Changing a nanobody against an Acidobacteriota transport-associated protein

The target was a transport-associated protein from Acidobacteriota, possibly a single domain of it: MLPYYGVFDNLAFSINGSSVTLYGQVVRPTTRSDAEHAVKRIPGITRVVNNIRVLPLSRIDDSIRNQTYRSIARTGGLYRYLQGTNPSIHIVVDRGHVTLEGIVSGRGDRTLAYVAANQVPGVFSVTNNLRVNGESELR

The starting binder was this nanobody, numbered sequentially rather than by an antibody scheme: QVQLVESGGGLVQSGDSLRLSCTASGRISDLNSMGWYRQAPGKRRELVADIDRSGSTEYADSVKGRFTISRDNTKDTVYLQMNSLKPEDTAVYYCNAEGRGTYTQYWGKGTQVTVSS

This is the structural model for those sequences.
């Protein structure tokens, strides 16, 4: 449905009646428009509000994306969260600030993903928003 | 700020047991979780065991059945009982704590465990 939605993008939505609001951050503008078009095709939807942000074009941020991906992928079994058509970890990079989004199966994996991301040169900060299956909401 | 001090590491033979201790500078009942990670030369740090506020535990597959994590809230200390040690368990073992609300990570300086064959 969204062929270019990947590990470096993060999308979310909310529904109110027949209205859908889209949120998140994406690398490519085409991913933003494709998401809107996909939702508009759903029967019963009469309004789509597109609040998706397109991340700035940046060679430095692209380097951080690739290095963060590799650092997490080579860390103790974490590559399984990055593979496939529906990665469970999403790596959002905006002007050197890395945010980890998604779901992992254990607290150890959340901690190790954070460590791996912090090892990447040029990263200004890492925000760890990973959730653990079966754990309470962030406190 | 939480400070973590590990103890109990050393050199042992295959099949031996060791008990690691990690004492926190604050009340461990106020932390989200505490646990143990290890790093062997040339390898990335990996989870060994973790225990949360409710007492729920998590173990790496490689140590299940041999290692037991426990805590003593009256001493603000977390223990790792390591039985049936193997040369593959050789590593620096780091104590970790995760703060409530923000998931701030605190790390000890590590203690060396060496298992000779």
């Amino acid at each position: 449905m969204l062929p270019y939605y990947g590990v470096f993008d993060n999308l979310a939505f909310s529904i109110n009646g027949s209205s859908v609001t889209l949120y998140g951050q994406v690398v490519r503008p085409t991913t933003r428009s494709d998401a809107e078009h996909a939702v508009k095709r759903i029967p019963g939807i009469t309004r789509v509000v597109n609040n998706i942000r397109v991340l700035p074009l940046s060679r430095i941020d692209d380097s951080i994306r690739n290095q963060t991906y590799r650092s997490i992928a080579r860390t103790g079994g974490l590559y399984r969260y990055l593979q496939g058509t529906n990665p469970s970890i999403h790596i959002v990079v905006d002007r050197g600030h890395v945010t980890l989004e998604g779901i992992v199966s254990g607290r150890g994996d959340r901690t190790l993903a954070y460590v791996a991301a912090n090892q990447v040169p040029g990263v200004f900060s890492v925000t760890n928003n990973l959730r653990v299956n079966g754990e309470s909401e962030l406190r | 700020q939480v400070q973590l001090v590990e103890s109990g590491g050393g050199l042992v033979q295959s099949g031996d047991s060791l008990r690691l201790s990690c004492t926190a500078s604050g009340r461990i009942s106020d932390l989200n979780s505490m646990g143990w990670y290890r790093q062997a030369p040339g390898k990335r740090r990996e989870l060994v065991a973790d225990i949360d506020r409710s007492g729920s535990t998590e173990y790496a597959d490689s140590v299940k059945g041999r290692f037991t994590i426990s805590r003593d809230n009256t001493k603000d200390t977390v223990y790792l009982q390591m039985n049936s040690l193997k040369p593959e368990d050789t590593a620096v073992y780091y104590c970790n704590a995760e703060g409530r609300g923000t998931y701030t990570q605190y790390w000890g300086k590590g203690t060396q465990v060496t298992v000779s064959s």

Every structure and binding effect described here was predicted by computation, not measured.

The first candidate, D50E, gave a large predicted loss against the starting design. D50, in the binder's CDR2, had rested against target R107 and formed a salt bridge with it. The variant could not be placed reliably, so its contacts were unknown. Glutamate keeps the charge but adds a methylene group, which suggested that reach mattered here.

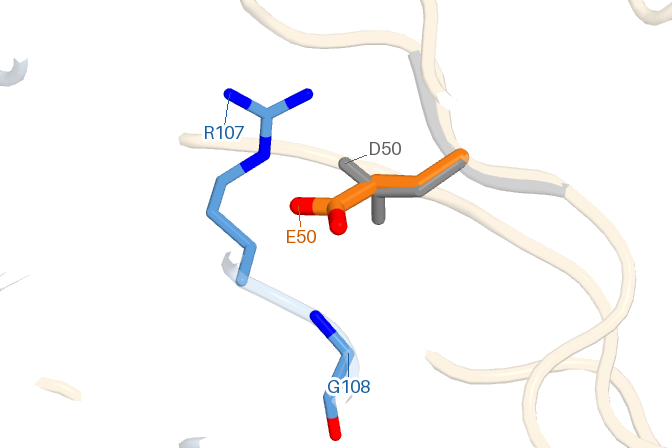
D50E is overlaid on the starting pose near target R107 and G108, with the old side chain gray, the new one orange and target residues blue. These views use one predicted model apiece and draw its polar contacts as dashes; the discussion ignores those that don't recur across predictions.

For S33A/R100S, the predicted effect was negative. S33 in the binder's CDR1 had only grazed target R107, as had R100 in CDR3 with target R139. No dependable model emerged, and the cost of removing a hydroxyl could not be separated from that of removing a long, charged side chain.

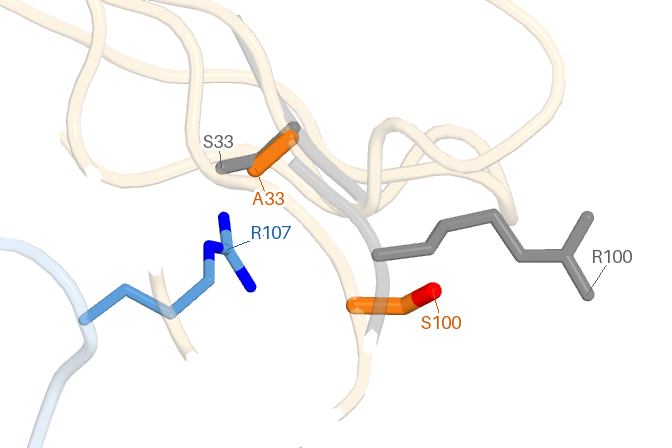
S33A/R100S is shown with target R107.

E58W was predicted to destabilize the complex greatly. E58, in CDR2, had lain against target G106 and hydrogen-bonded to the backbone of target R107 and G108, where a helix begins. A carboxylate suits the exposed amide groups at the start of a helix. Tryptophan cannot accept such bonds, a likely reason for the loss, although its own position was unresolved.

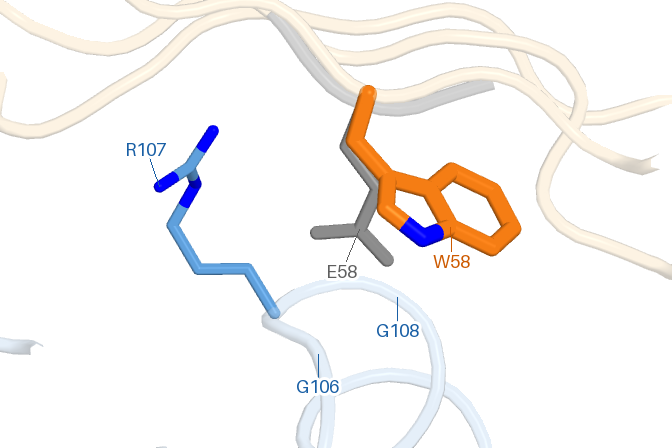
E58W is superimposed on the starting pose beside target G106, R107 and G108.

S33Y brought a large predicted loss. The serine had made only marginal contact with target R107, and the tyrosine variant had no trustworthy placement. An aromatic ring may have crowded the space around that arginine.

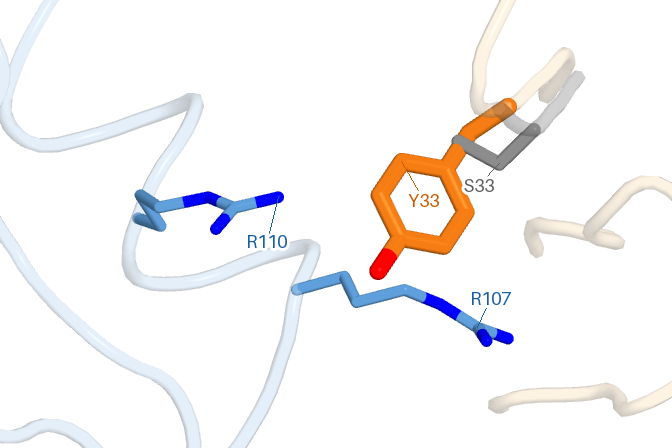
S33Y appears with target R107 and R110.

The predicted effect of D50N was negative, though less severe than that of D50E. Asparagine is about the size of aspartate but lacks the charge for a salt bridge to target R107. Its contacts were uncertain, but together these candidates suggested that position 50 needed both a short side chain and a negative charge.

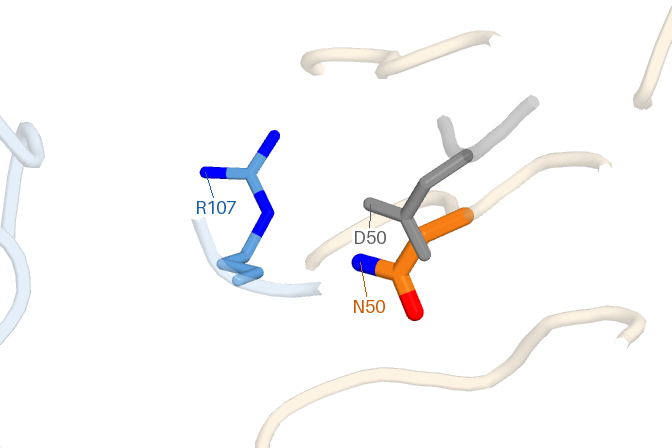
D50N is drawn beside target R107.

D52I was predicted to destabilize the complex substantially. D52, another CDR2 aspartate, had also packed against target R107 and paired with its charge. The variant's arrangement remained unclear, but a branched hydrocarbon was plausibly a poor neighbor for the arginine's charged tip.

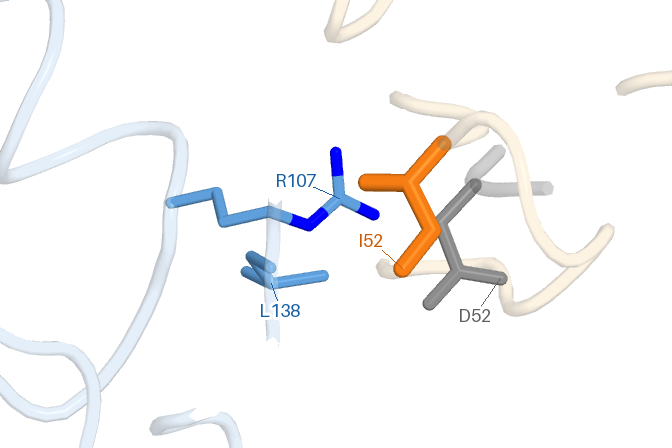
D52I is shown with target R107 and L138.

With E98L came a large predicted loss. E98, in CDR3, had formed a salt bridge with target R110 while lying near the similarly charged target E135. The leucine variant could not be positioned with confidence. Any relief from repulsion was apparently outweighed by losing the salt bridge or placing a nonpolar group among charges.

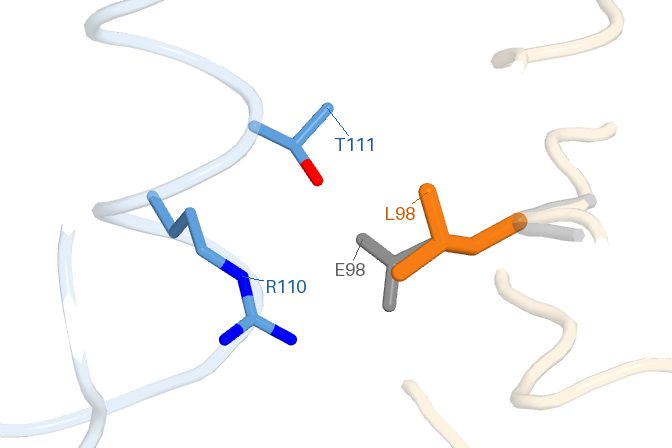
E98L is laid onto the starting pose near target R110 and T111.

S56E/N96G had a negative predicted effect. S56 in CDR2 had made a backbone hydrogen bond with target R107, while N96 in CDR3 had just brushed target T111. Glutamate might have crowded an already acidic patch, or glycine might have loosened the base of CDR3. Without a reliable structure or separate tests, neither change could be singled out, and the starting design remained the current lead.

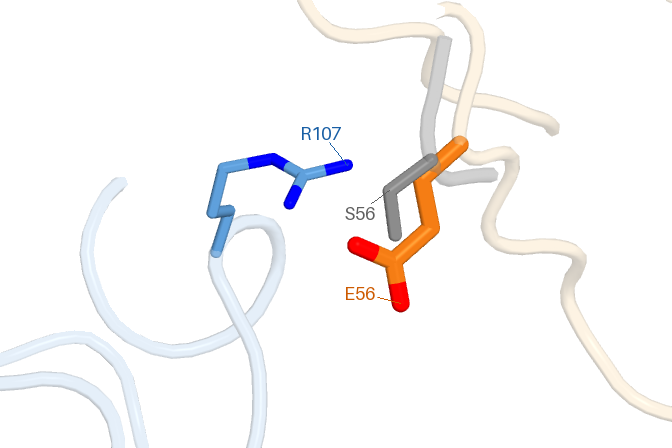
S56E is pictured with target R107.

Y103R produced a predicted gain and became the current lead. The CDR3 tyrosine had packed against target R110, and the arginine kept that contact despite bringing like charges together. Nearby, binder Q105 lost its contact with target T111. These contacts did not explain the improvement.

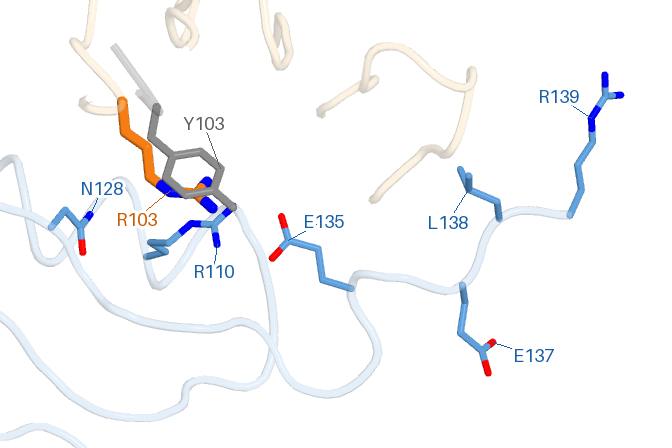
Y103R is shown among target R110, N128, E135, E137, L138 and R139.

Added to this lead, E58V/E98R gave a large predicted loss. Binder E58 had contacted target G106 and R107 and bonded to the backbone at the start of the helix, whereas binder E98 now only skimmed target R110 and T111. No credible pose was found for the variant. Valine's inability to accept side-chain hydrogen bonds, a new positive charge near target R110, or both could have been responsible.

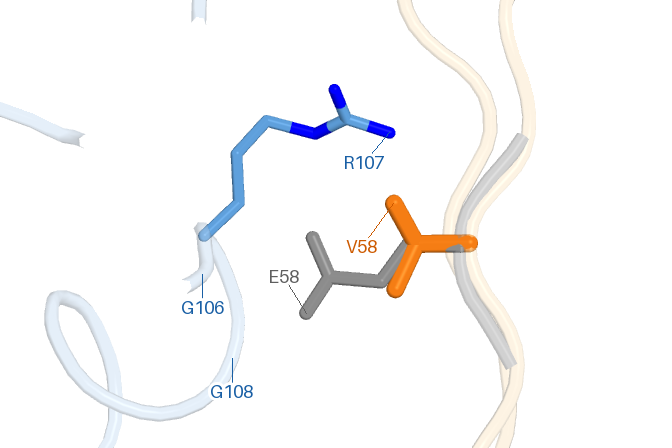
E58V is overlaid on the current lead's pose with target G106, R107 and G108.

The predicted effect of D50R/E58L was strongly negative. The changes reversed the charge that had paired with target R107 and removed the carboxylate that had bonded to the backbone of target R107 and G108. The new contacts could not be established, and either change might have been enough to cause the loss.

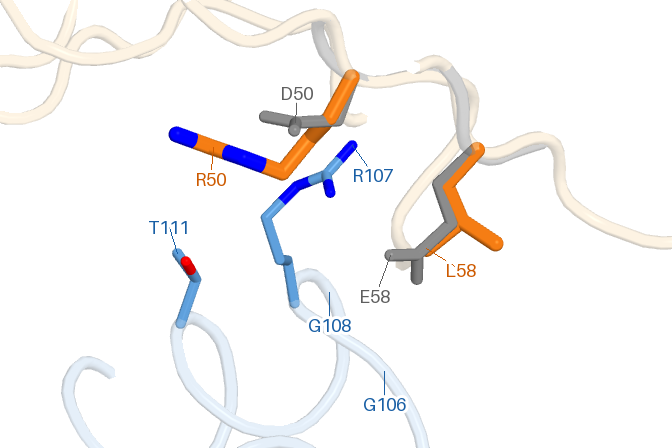
D50R/E58L is superimposed on the current lead's pose near target G106, R107, G108 and T111.

D50E, now tried alongside binder R103, was again predicted to destabilize the complex greatly. The aspartate had still formed its salt bridge with target R107, and the glutamate variant again had no secure placement. The repeated result supported the inference that charge alone was insufficient at this position.

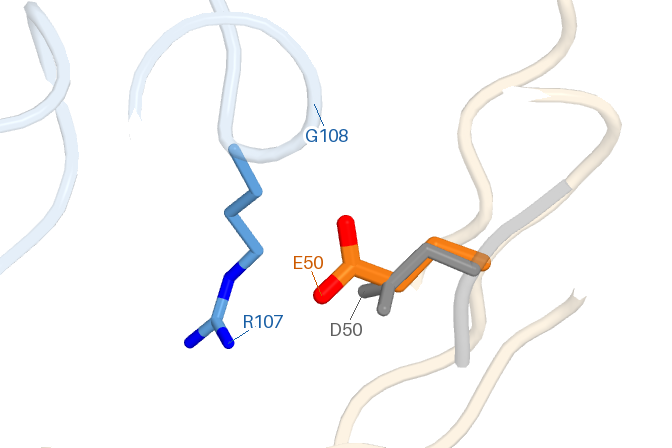
D50E appears beside target R107 and G108.

E58D led to a large predicted loss. Glutamate had reached the backbone of target R107 and G108, and aspartate offers the same carboxylate on a shorter arm. Although the variant's geometry was uncertain, it probably fell short of those hydrogen bonds. The acids thus seemed not to be interchangeable at either position 50 or position 58.

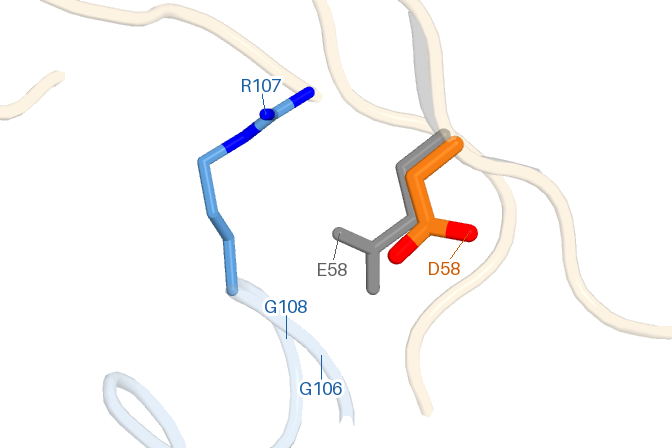
E58D is drawn with target G106, R107 and G108.

For D52Y, the predicted effect was strongly negative. The change removed the aspartate's salt bridge to target R107 and left no convincing model of the complex. As with isoleucine, the cause might have been the missing charge or the bulkier, less polar side chain.

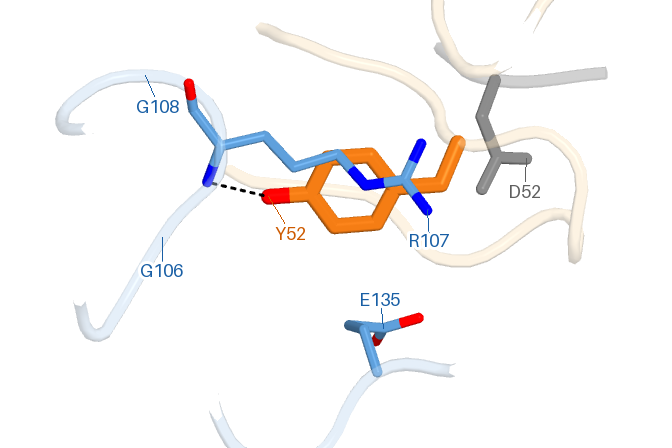
D52Y is shown near target G106, R107, G108 and E135.

D52N/G99P was predicted to be roughly neutral and was not carried forward. Binder N52 still lay against target R107, without the salt bridge, while position 99 in CDR3 made no consistent target contact as either glycine or proline. Unless proline was masking a loss, small size and polarity seemed to matter more than charge at position 52.

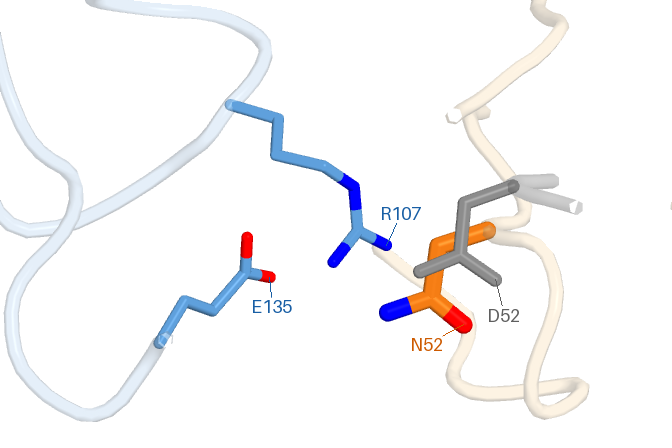
D52N is pictured with target R107 and E135.

Q105Y was predicted to stabilize the complex, and it joined Y103R in the current lead. The CDR3 glutamine had packed against target Y114. Tyrosine kept that contact, regained the one with target T111 and hydrogen-bonded to target N128, which binder R103 now also touched. The gain plausibly came from a ring broad enough to cover the helix surface while its hydroxyl reached the neighboring strand.

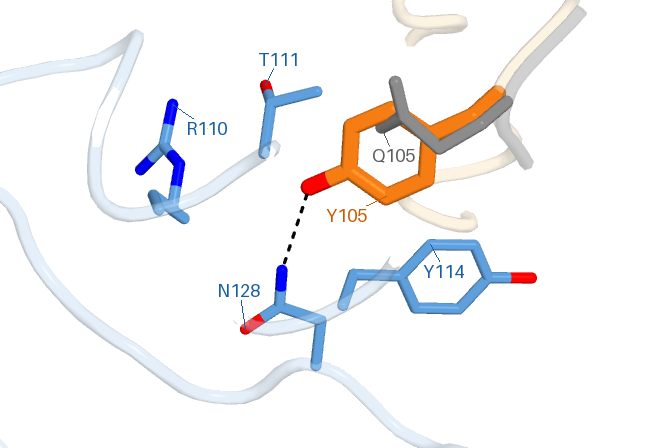
Q105Y is shown with target R110, T111, Y114 and N128.

N32M/D52N had a positive predicted effect, and both changes entered the current lead. N32, in CDR1, had made no lasting target contact, whereas methionine lightly touched target L138. Binder N52 again gave up the salt bridge but stayed against target R107. The earlier neutral result with D52N hinted that methionine helped, but neither change was tested alone, and so faint a contact explained little.

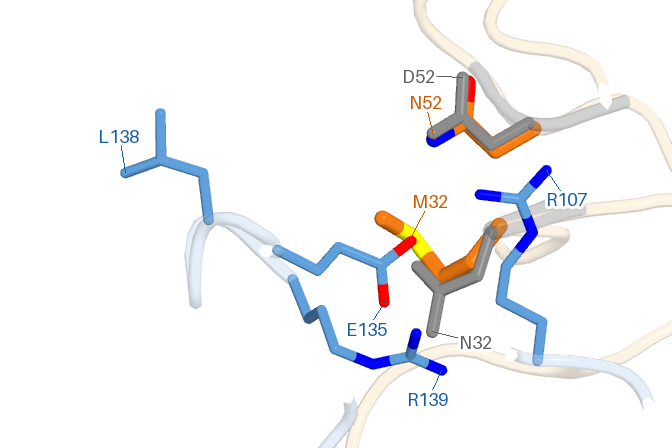
N32M/D52N appears with target R107, E135, L138 and R139.

R100Q resulted in a predicted loss and was set aside. In the current lead, this CDR3 arginine had packed against target R139, which glutamine scarcely reached. Arginines can stack despite their like charges, so the shorter side chain may have given up useful packing. That reading was also compatible with the earlier loss from S33A/R100S.

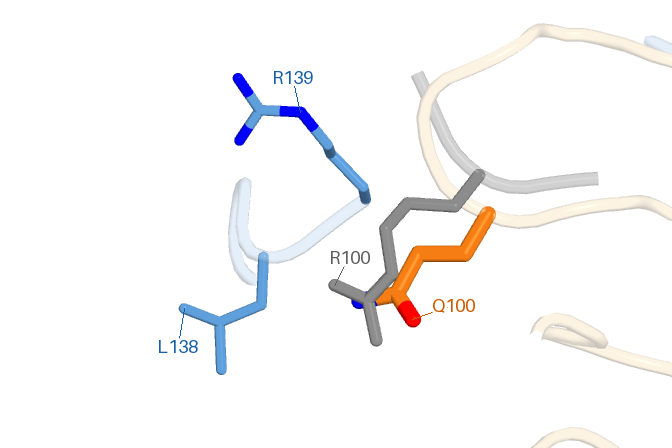
R100Q is drawn beside target L138 and R139.

The best design overall carried N32M/D52N/Y103R/Q105Y. It showed a large predicted gain over the starting nanobody, and its interface was modelled with moderate confidence.

Its sequence was: QVQLVESGGGLVQSGDSLRLSCTASGRISDLMSMGWYRQAPGKRRELVADINRSGSTEYADSVKGRFTISRDNTKDTVYLQMNSLKPEDTAVYYCNAEGRGTRTYYWGKGTQVTVSS

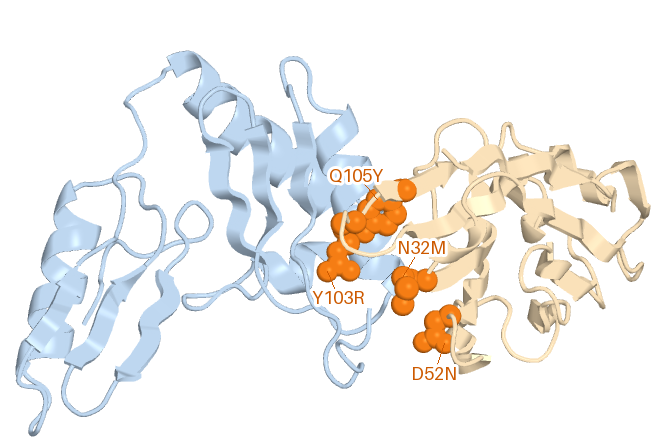
The whole final complex is shown with the target pale blue, the binder pale orange and the side chains that differ from the start as orange spheres.

Taken together, the predictions favored a binder that fitted closely around target R107 and the start of its helix. In CDR2, that meant aspartate at position 50 for the salt bridge, glutamate at 58 to reach the target backbone, and a small polar residue, aspartate or asparagine, at 52, with S56 adding a backbone hydrogen bond. Binder framework residues Y37, L47 and W107 covered target G108, T111, L112 and V115 along the helix, although changes to them were never tested.

In CDR3, the predictions favored glutamate at 98, which in the final model paired with target R110 and R139, arginine at 100 and 103, and tyrosine at 105 to combine packing on target T111 and Y114 with a hydrogen bond to target N128. Methionine at binder position 32 was supported only in combination with D52N. The predictions argued against altering the length or charge of the binder's acids at 50 and 58, placing bulky side chains at 33 or 52, substituting a hydrophobic residue at 98, or shortening the arginine at 100.